# Substitutions in a minibinder for translation initiation factor IF-1

A lone tyrosine, set in a loop just ahead of two glycines, is the only aromatic residue at this site on translation initiation factor IF-1 from a Candidatus Parcubacteria bacterium. Nearby strands offer aliphatic side chains and backbone to an 82-residue helical minibinder. All structures and binding outcomes here are computed, not measured.

Target sequence: MSNQDKEGKIILNGIVIESLPDTHFRVQLEDGAVLLAYMSGKMKYNRIRIYVGDKVEIELDSYGGKPKLIRRK

Starting binder: QRLDEPFTRSELIRILVVWAQVAAGQEEGLLRPQRRRYAEHKRNPPALRRRIRRSRRHAERRGDREMVAALDLLAAYVEANQ

Predicted starting complex, target first:
Amino acid sequence: MSNQDKEGKIILNGIVIESLPDTHFRVQLEDGAVLLAYMSGKMKYNRIRIYVGDKVEIELDSYGGKPKLIRRK
Amino acid sequence: QRLDEPFTRSELIRILVVWAQVAAGQEEGLLRPQRRRYAEHKRNPPALRRRIRRSRRHAERRGDREMVAALDLLAAYVEANQ
């Protein structure tokens, strides 16, 4: 049984509904689901600011990391 | 219950998000409806696994790679929380 291509990662789209301490955000996804995500290191390095109402991309992977906010759209 | 029907995309995403947060150690951050859903699945893991398998076969027959990837991810989270 093999793990192929997109295994271990998916990208979800959502809108930030709450800003929380330590660059964490509550995000409502297109399907209505809500999750807690944290800002990626790349976004912190580039000094990207995220506000309530921003459209964002969230990455999930099977390595057990927290859902990660990887892009402001 | 709709245990004999394949997951819809929306249904799968809602469940996947819950299990991902639990796998990340964020169970305390779940909203009440999410926590209830998680508890229901924990009471009957074999039923959830069967539904994942059936949904995966259905997605494979349609060539829906995105659904297959999401179902594989859900399966990985479920296994990690056994």
């Amino acid at each position: 049984m093999s793990n192929q291509d997109k295994e271990g990662k998916i990208i979800l789209n959502g809108i930030v509904i709450e800003s929380l301490p330590d660059t964490h955000f509550r995000v409502q996804l297109e399907d209505g689901a809500v999750l807690l995500a944290y800002m990626s290191g790349k976004m912190k390095y580039n000094r990207i600011r995220i506000y309530v109402g921003d459209k964002v991309e969230i990455e999930l992977d099977s390595y057990g990391g927290k859902p990660k906010l990887i892009r402001r759209k | 219950q709709r245990l004999d029907e394949p997951f819809t995309r929306s249904e799968l995403i809602r469940i996947l998000v819950v299990w991902a947060q639990v796998a990340a150690g964020q169970e305390e951050g779940l909203l009440r409806p999410q926590r209830r859903r998680y508890a229901e699945h924990k009471r009957n893991p074999p039923a959830l696994r069967r539904r994942i398998r059936r949904s995966r076969r259905h997605a494979e027959r349609r060539g829906d790679r995105e659904m297959v990837a999401a179902l594989d991810l859900l399966a990985a989270y479920v296994e990690a929380n056994q």

Every substitution is in the binder. Each design is compared with the parent, the best sequence up to that point.

## Arg51→Gln

Is Arg51→Gln a predicted gain, loss or wash?

Result: A wash. Neither side chain at this helix 3 position keeps steady contact with the target, which probably explains why the charge matters little. The parent keeps Arg51.

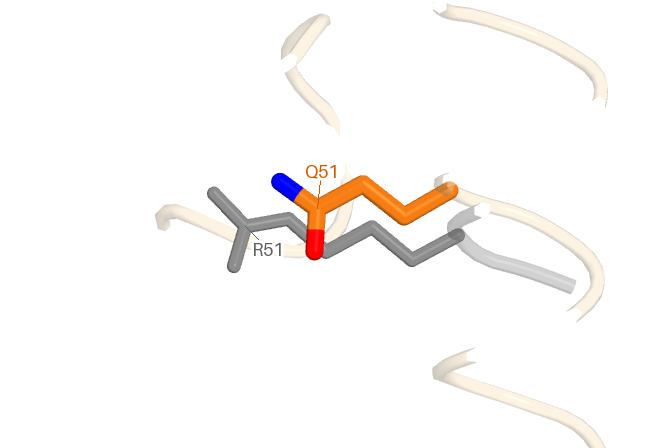
Arg51→Gln, with no target residue near enough to draw; close-ups show old side chains in gray, new ones in orange and target residues in blue. Each close-up shows one of several predicted models, with close polar atoms joined by dashes; a bond that most other predictions lack is treated as absent in the text.

## Gln21→Phe

Would predicted binding suffer with Gln21→Phe?

Result: Yes, and Gln21 stays. In helix 1, the glutamine rests against target Leu35, whereas the variant cannot be placed reliably. A rigid ring without hydrogen-bonding groups may suit this strand less than a flexible amide.

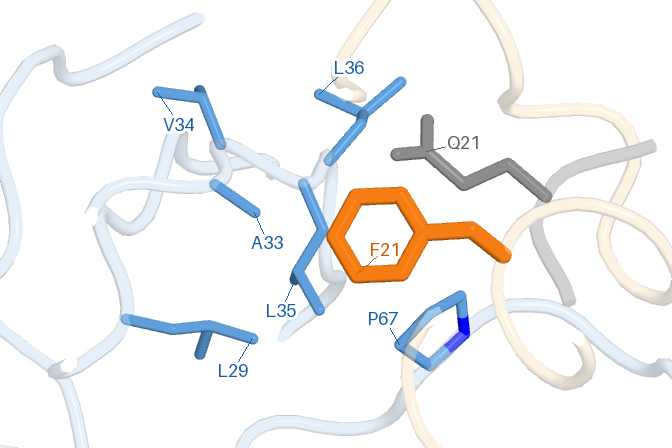
Gln21→Phe beside target Leu29, Ala33, Val34, Leu35, Leu36 and Pro67.

## Val17→Ile

Does Val17→Ile improve the modelled fit?

Result: No, predicted binding worsens, so valine remains. Val17 in helix 1 also touches target Leu35. The variant's position is uncertain, but the pocket may lack room for even one extra carbon.

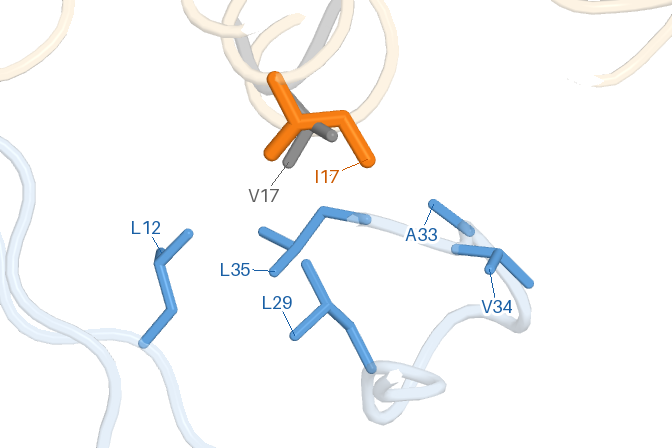
Val17→Ile among target Leu12, Leu29, Ala33, Val34 and Leu35.

## Leu16→Phe/Gln26→Asp

Claim: Leu16→Phe/Gln26→Asp binds better than the parent. Do the predictions agree?

Result: They disagree; it fares far worse and is dropped. Leu16 in helix 1 meets target Leu60, while loop residue Gln26 grazes target Leu36, Lys66 and Pro67. No dependable arrangement emerges, and either the ring or the new charge could be responsible.

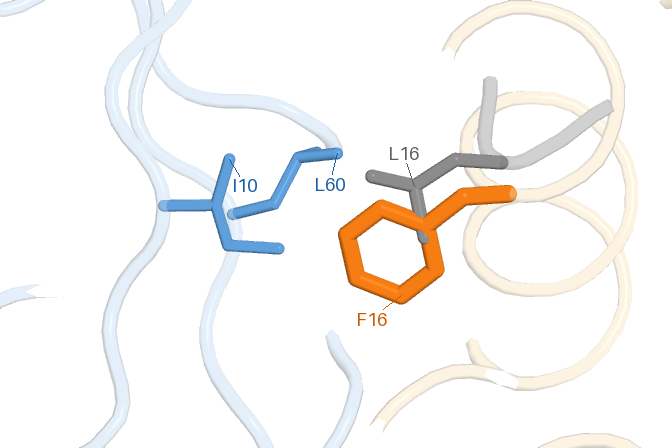
Leu16→Phe near target Ile10 and Leu60.

## Leu16→Met/Ala20→Pro

What is Leu16→Met/Ala20→Pro likely to do to binding?

Result: It is predicted to diminish it greatly, and neither substitution is kept. Both original residues lean on target Leu60, and the variant has no trustworthy placement. Proline tends to break helices, though methionine may share the blame.

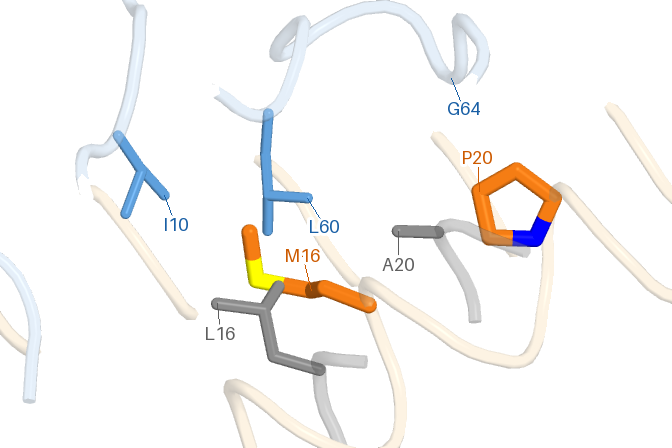
Leu16→Met/Ala20→Pro near target Ile10, Leu60 and Gly64.

## Ile13→Thr/Gln26→Arg

Does Ile13→Thr/Gln26→Arg improve or worsen predicted binding?

Result: It worsens it, so the parent stands. Ile13 in helix 1 lies against target Asp31. Threonine offers less nonpolar surface, and arginine adds positive charge to a loop near target Lys66. Either could hurt, and the new contacts are unresolved.

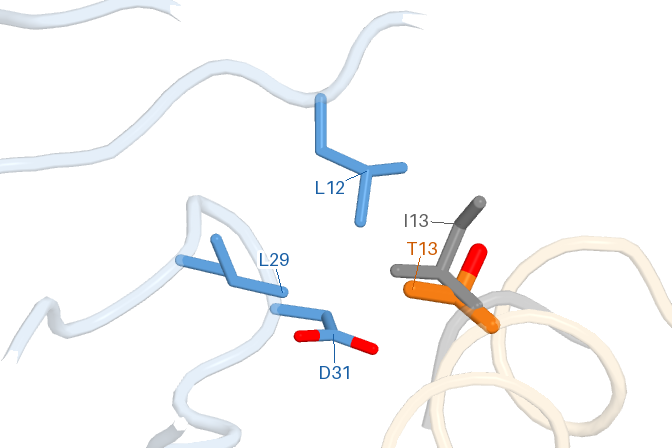
Ile13→Thr near target Leu12, Leu29 and Asp31.

## Ala20→Met

Is Ala20→Met a gain, loss or wash in the model?

Result: A loss, and alanine stays. Its methyl group sits against target Leu60. How the variant docks is unclear, but a long side chain could hold helix 1 away from the target.

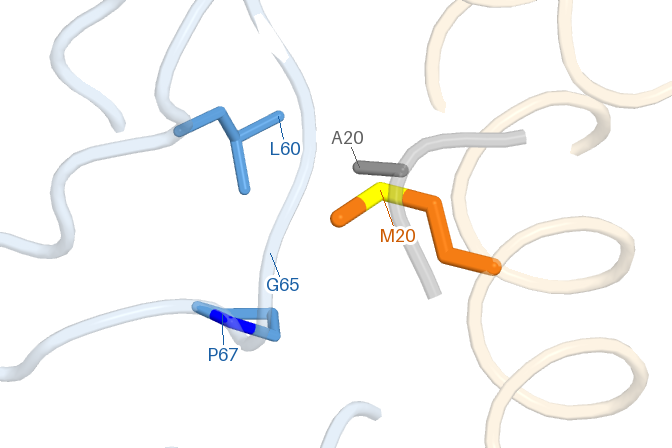
Ala20→Met beside target Leu60, Gly65 and Pro67.

## Val17→Met

If Val17→Met is made, is binding expected to suffer?

Result: Yes, severely, so it is discarded. Valine's contact with target Leu35 gives way to an uncertain arrangement. Both isoleucine and methionine are larger and both fare worse, suggesting a size limit.

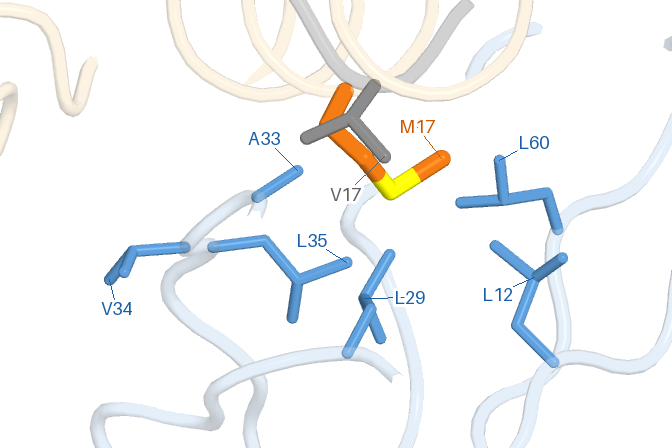
Val17→Met among target Leu12, Leu29, Ala33, Val34, Leu35 and Leu60.

## Ala20→Thr/Ala24→Gly

Does Ala20→Thr/Ala24→Gly make a better match for the target?

Result: No, predicted binding falls, and both alanines remain. These helix 1 residues touch target Leu60 and Lys66, respectively. The variant's orientation is doubtful, but threonine and glycine both favor helices less than alanine does, which may contribute.

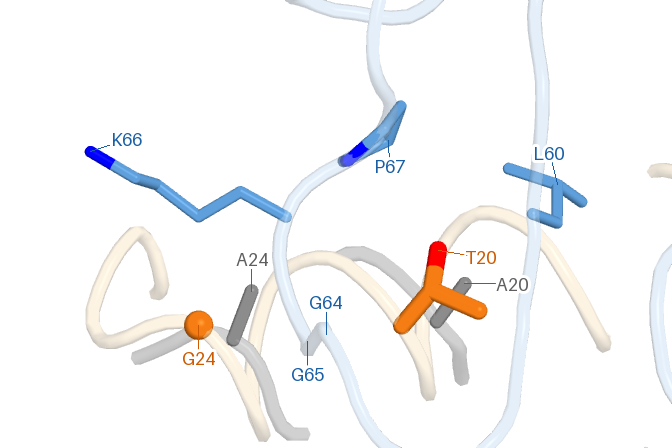
Ala20→Thr/Ala24→Gly beside target Leu60, Gly64, Gly65, Lys66 and Pro67.

## Arg9→Thr/Arg14→Phe

Claim: Arg9→Thr/Arg14→Phe outperforms the parent. Agree or disagree?

Result: Disagree; it is predicted to bind worse and is set aside. In helix 1, Arg9 only brushes target Asp31, while Thr9 settles against target Met1. Binder Gln21 also gains contact with target Leu36. However, Arg14 hydrogen-bonds to the Asp31 backbone, whereas Phe14 merely skims Asp31 and Ala33. Losing that bond, or two positive charges near an aspartate, may outweigh the new packing.

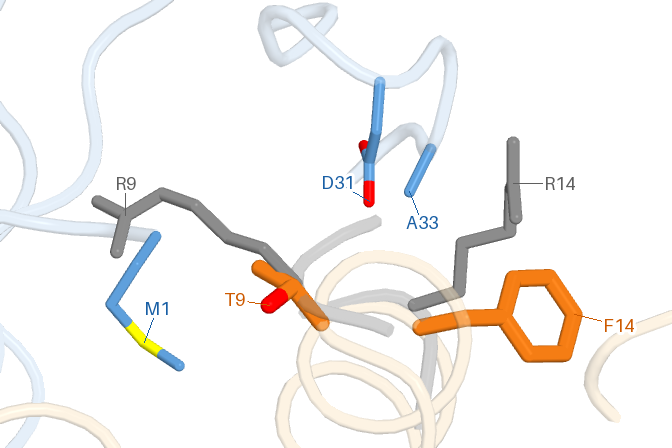
Arg9→Thr/Arg14→Phe near target Met1, Asp31 and Ala33.

## Gly29→His

What is the likely effect of Gly29→His?

Result: It enhances predicted binding, and this design becomes the parent. Loop residue Gly29 makes only glancing contact with target Arg26, but histidine lies against target Leu36. Its ring plausibly covers nonpolar surface that glycine cannot reach.

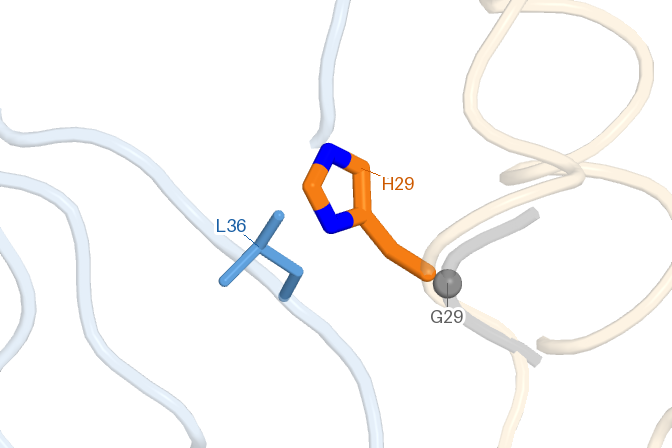
Gly29→His beside target Leu36.

## Ile13→Met

Does Ile13→Met help or hurt computed binding?

Result: Neither; it looks neutral, and Ile13 stays. Methionine trades contact with target Asp31 for target Met1 and Leu12. Binder Ala24 gains a backbone hydrogen bond with target Gly64, while binder Leu73 and Tyr77 lose packing against target Asp61 and Ser62, respectively. These shifts may cancel out.

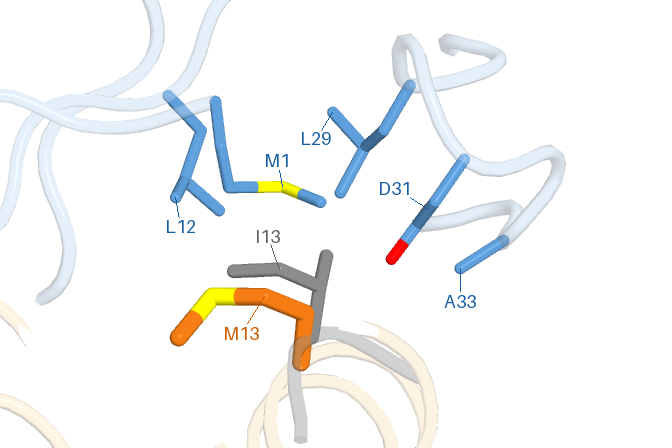
Ile13→Met among target Met1, Leu12, Leu29, Asp31 and Ala33.

## Ala76→Arg

Is Ala76→Arg a computed gain, loss or wash?

Result: A large gain, making this the new parent. From helix 4, alanine scarcely reaches target Ser62, while arginine hydrogen-bonds to its backbone. Target Gly64 also gains packing from binder Ala23 and Tyr77, and a backbone hydrogen bond with binder Ala24. Binder Ala20, Gln26 and Leu73 lose packing against target Leu60, Lys66 and Asp61, respectively. The long hydrogen-bond donor seems to reseat the binder against this loop.

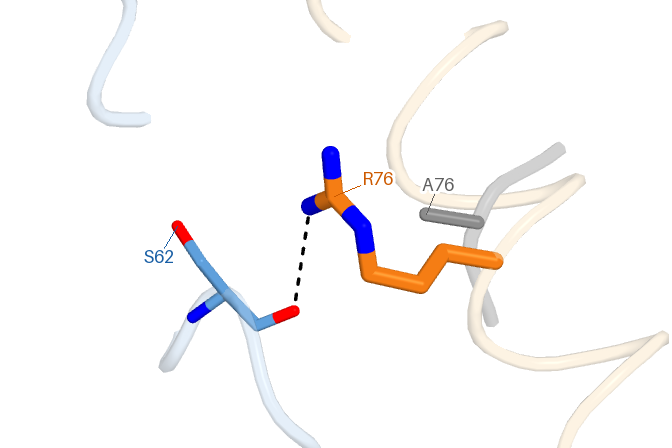
Ala76→Arg beside target Ser62.

## Ile13→Met with Arg76 present

Would predicted binding suffer if Ile13→Met is made in this parent?

Result: Yes, so isoleucine remains. Where Ile13 presses against target Asp31, methionine now only grazes Asn3, Leu12 and Asp31, although binder Val17 gains contact with target Leu29. The substitution is neutral in the earlier parent, so its effect appears to depend on how the binder sits.

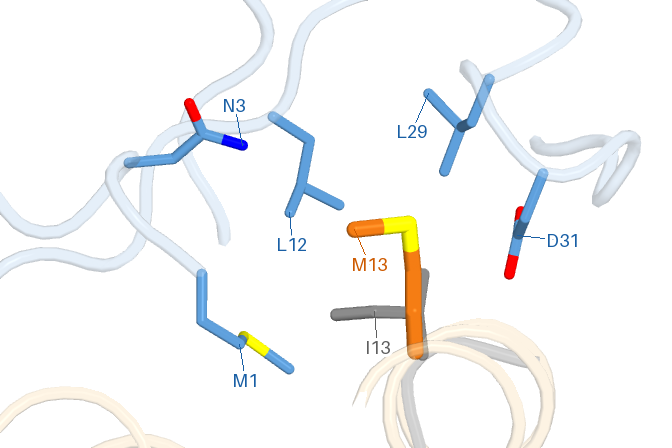
Ile13→Met near target Met1, Asn3, Leu12, Leu29 and Asp31.

## Pro45→Val/Ala80→Met

Does Pro45→Val/Ala80→Met improve complementarity?

Result: Yes, predicted binding improves, and both substitutions enter the parent. Position 45 in helix 3 has no lasting target contact before or after. In helix 4, Met80 reaches target Tyr63 and Gly64, which Ala80 does not, while binder Ala23 loses its Gly64 contact. Methionine pairs well with aromatic rings, but replacing proline could also steady the fold, so neither gets sole credit.

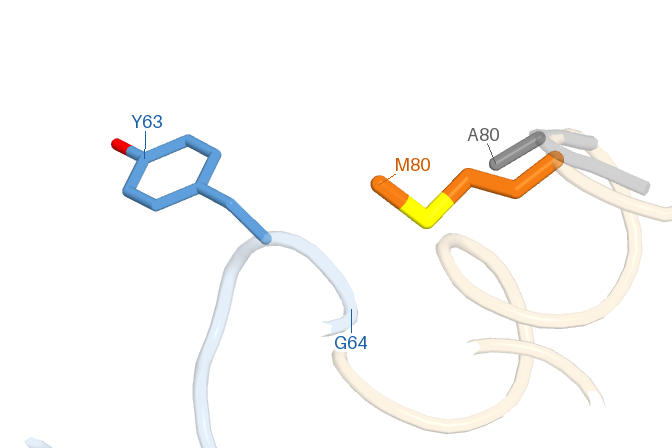
Ala80→Met beside target Tyr63 and Gly64.

## Arg76→Ala/Met80→Arg

Claim: Arg76→Ala/Met80→Arg is the better binder. Does the model agree?

Result: No, it is predicted to bind worse, and the parent stands. Ala76 gives up the hydrogen bond to target Ser62. Arg80 still meets target Tyr63, but lacks methionine's contact with Gly64. An arginine one turn along the helix apparently does not make up for these losses.

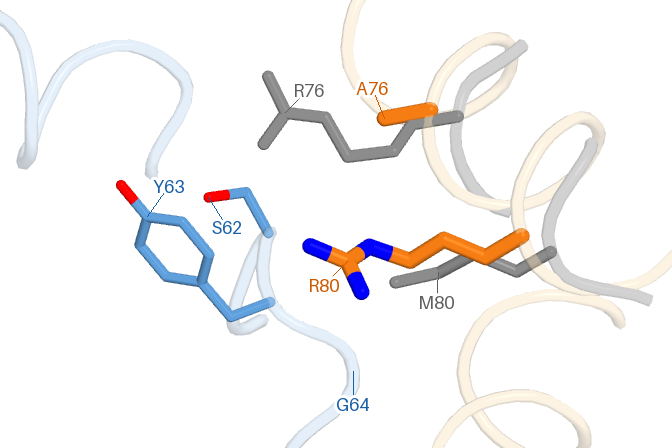
Arg76→Ala/Met80→Arg near target Ser62, Tyr63 and Gly64.

## Leu16→Phe

What is Leu16→Phe alone likely to do to binding?

Result: It sharply diminishes predicted binding, so Leu16 stays. Phenylalanine keeps the contact with target Leu60 and adds target Ile10, so the contacts do not explain the drop. The ring may strain the surrounding packing.

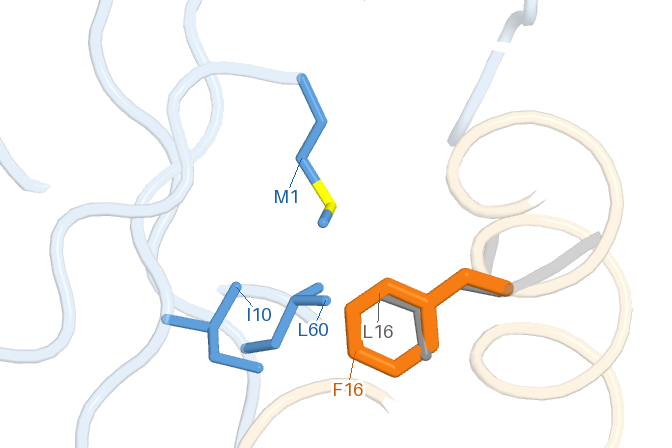
Leu16→Phe near target Met1, Ile10 and Leu60.

## What does this target want from a binder?

The best design carries Gly29→His/Pro45→Val/Ala76→Arg/Ala80→Met. It is predicted to bind far better than the start, with a confidently modelled interface.

Final binder: QRLDEPFTRSELIRILVVWAQVAAGQEEHLLRPQRRRYAEHKRNVPALRRRIRRSRRHAERRGDREMVAALDLLARYVEMNQ

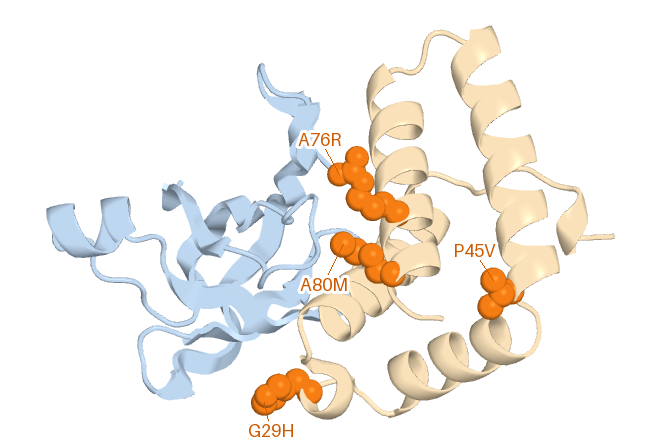
The final complex, with the target in pale blue, the binder in pale orange and side chains that differ from the start as orange spheres.

The predictions favor modest aliphatic side chains along binder helix 1: Ile13 against target Met1 and Asp31, Leu16 against Leu60, Val17 against Ala33 and Leu35, and alanines at 20 and 24. In helix 4, binder Leu73 covers target Ile10, Leu60 and Ser62.

They also favor hydrogen bonds to the target's backbone. Binder Arg14 engages target Asp31, Gln21 engages Val34 and Leu36, Gln34 engages Val34, Ala24 engages Gly64, Arg76 engages Ser62, and Tyr77 engages Asp61, though most of these are not tested singly.

Added reach is favored where a small residue falls short: histidine at binder position 29 for target Leu36, arginine at 76 for Ser62 and, less certainly, methionine at 80 for Tyr63. The predictions disfavor extra bulk at binder positions 16, 17, 20 and 21, and designs that put proline or glycine into helix 1 or give up Arg14 or Arg76.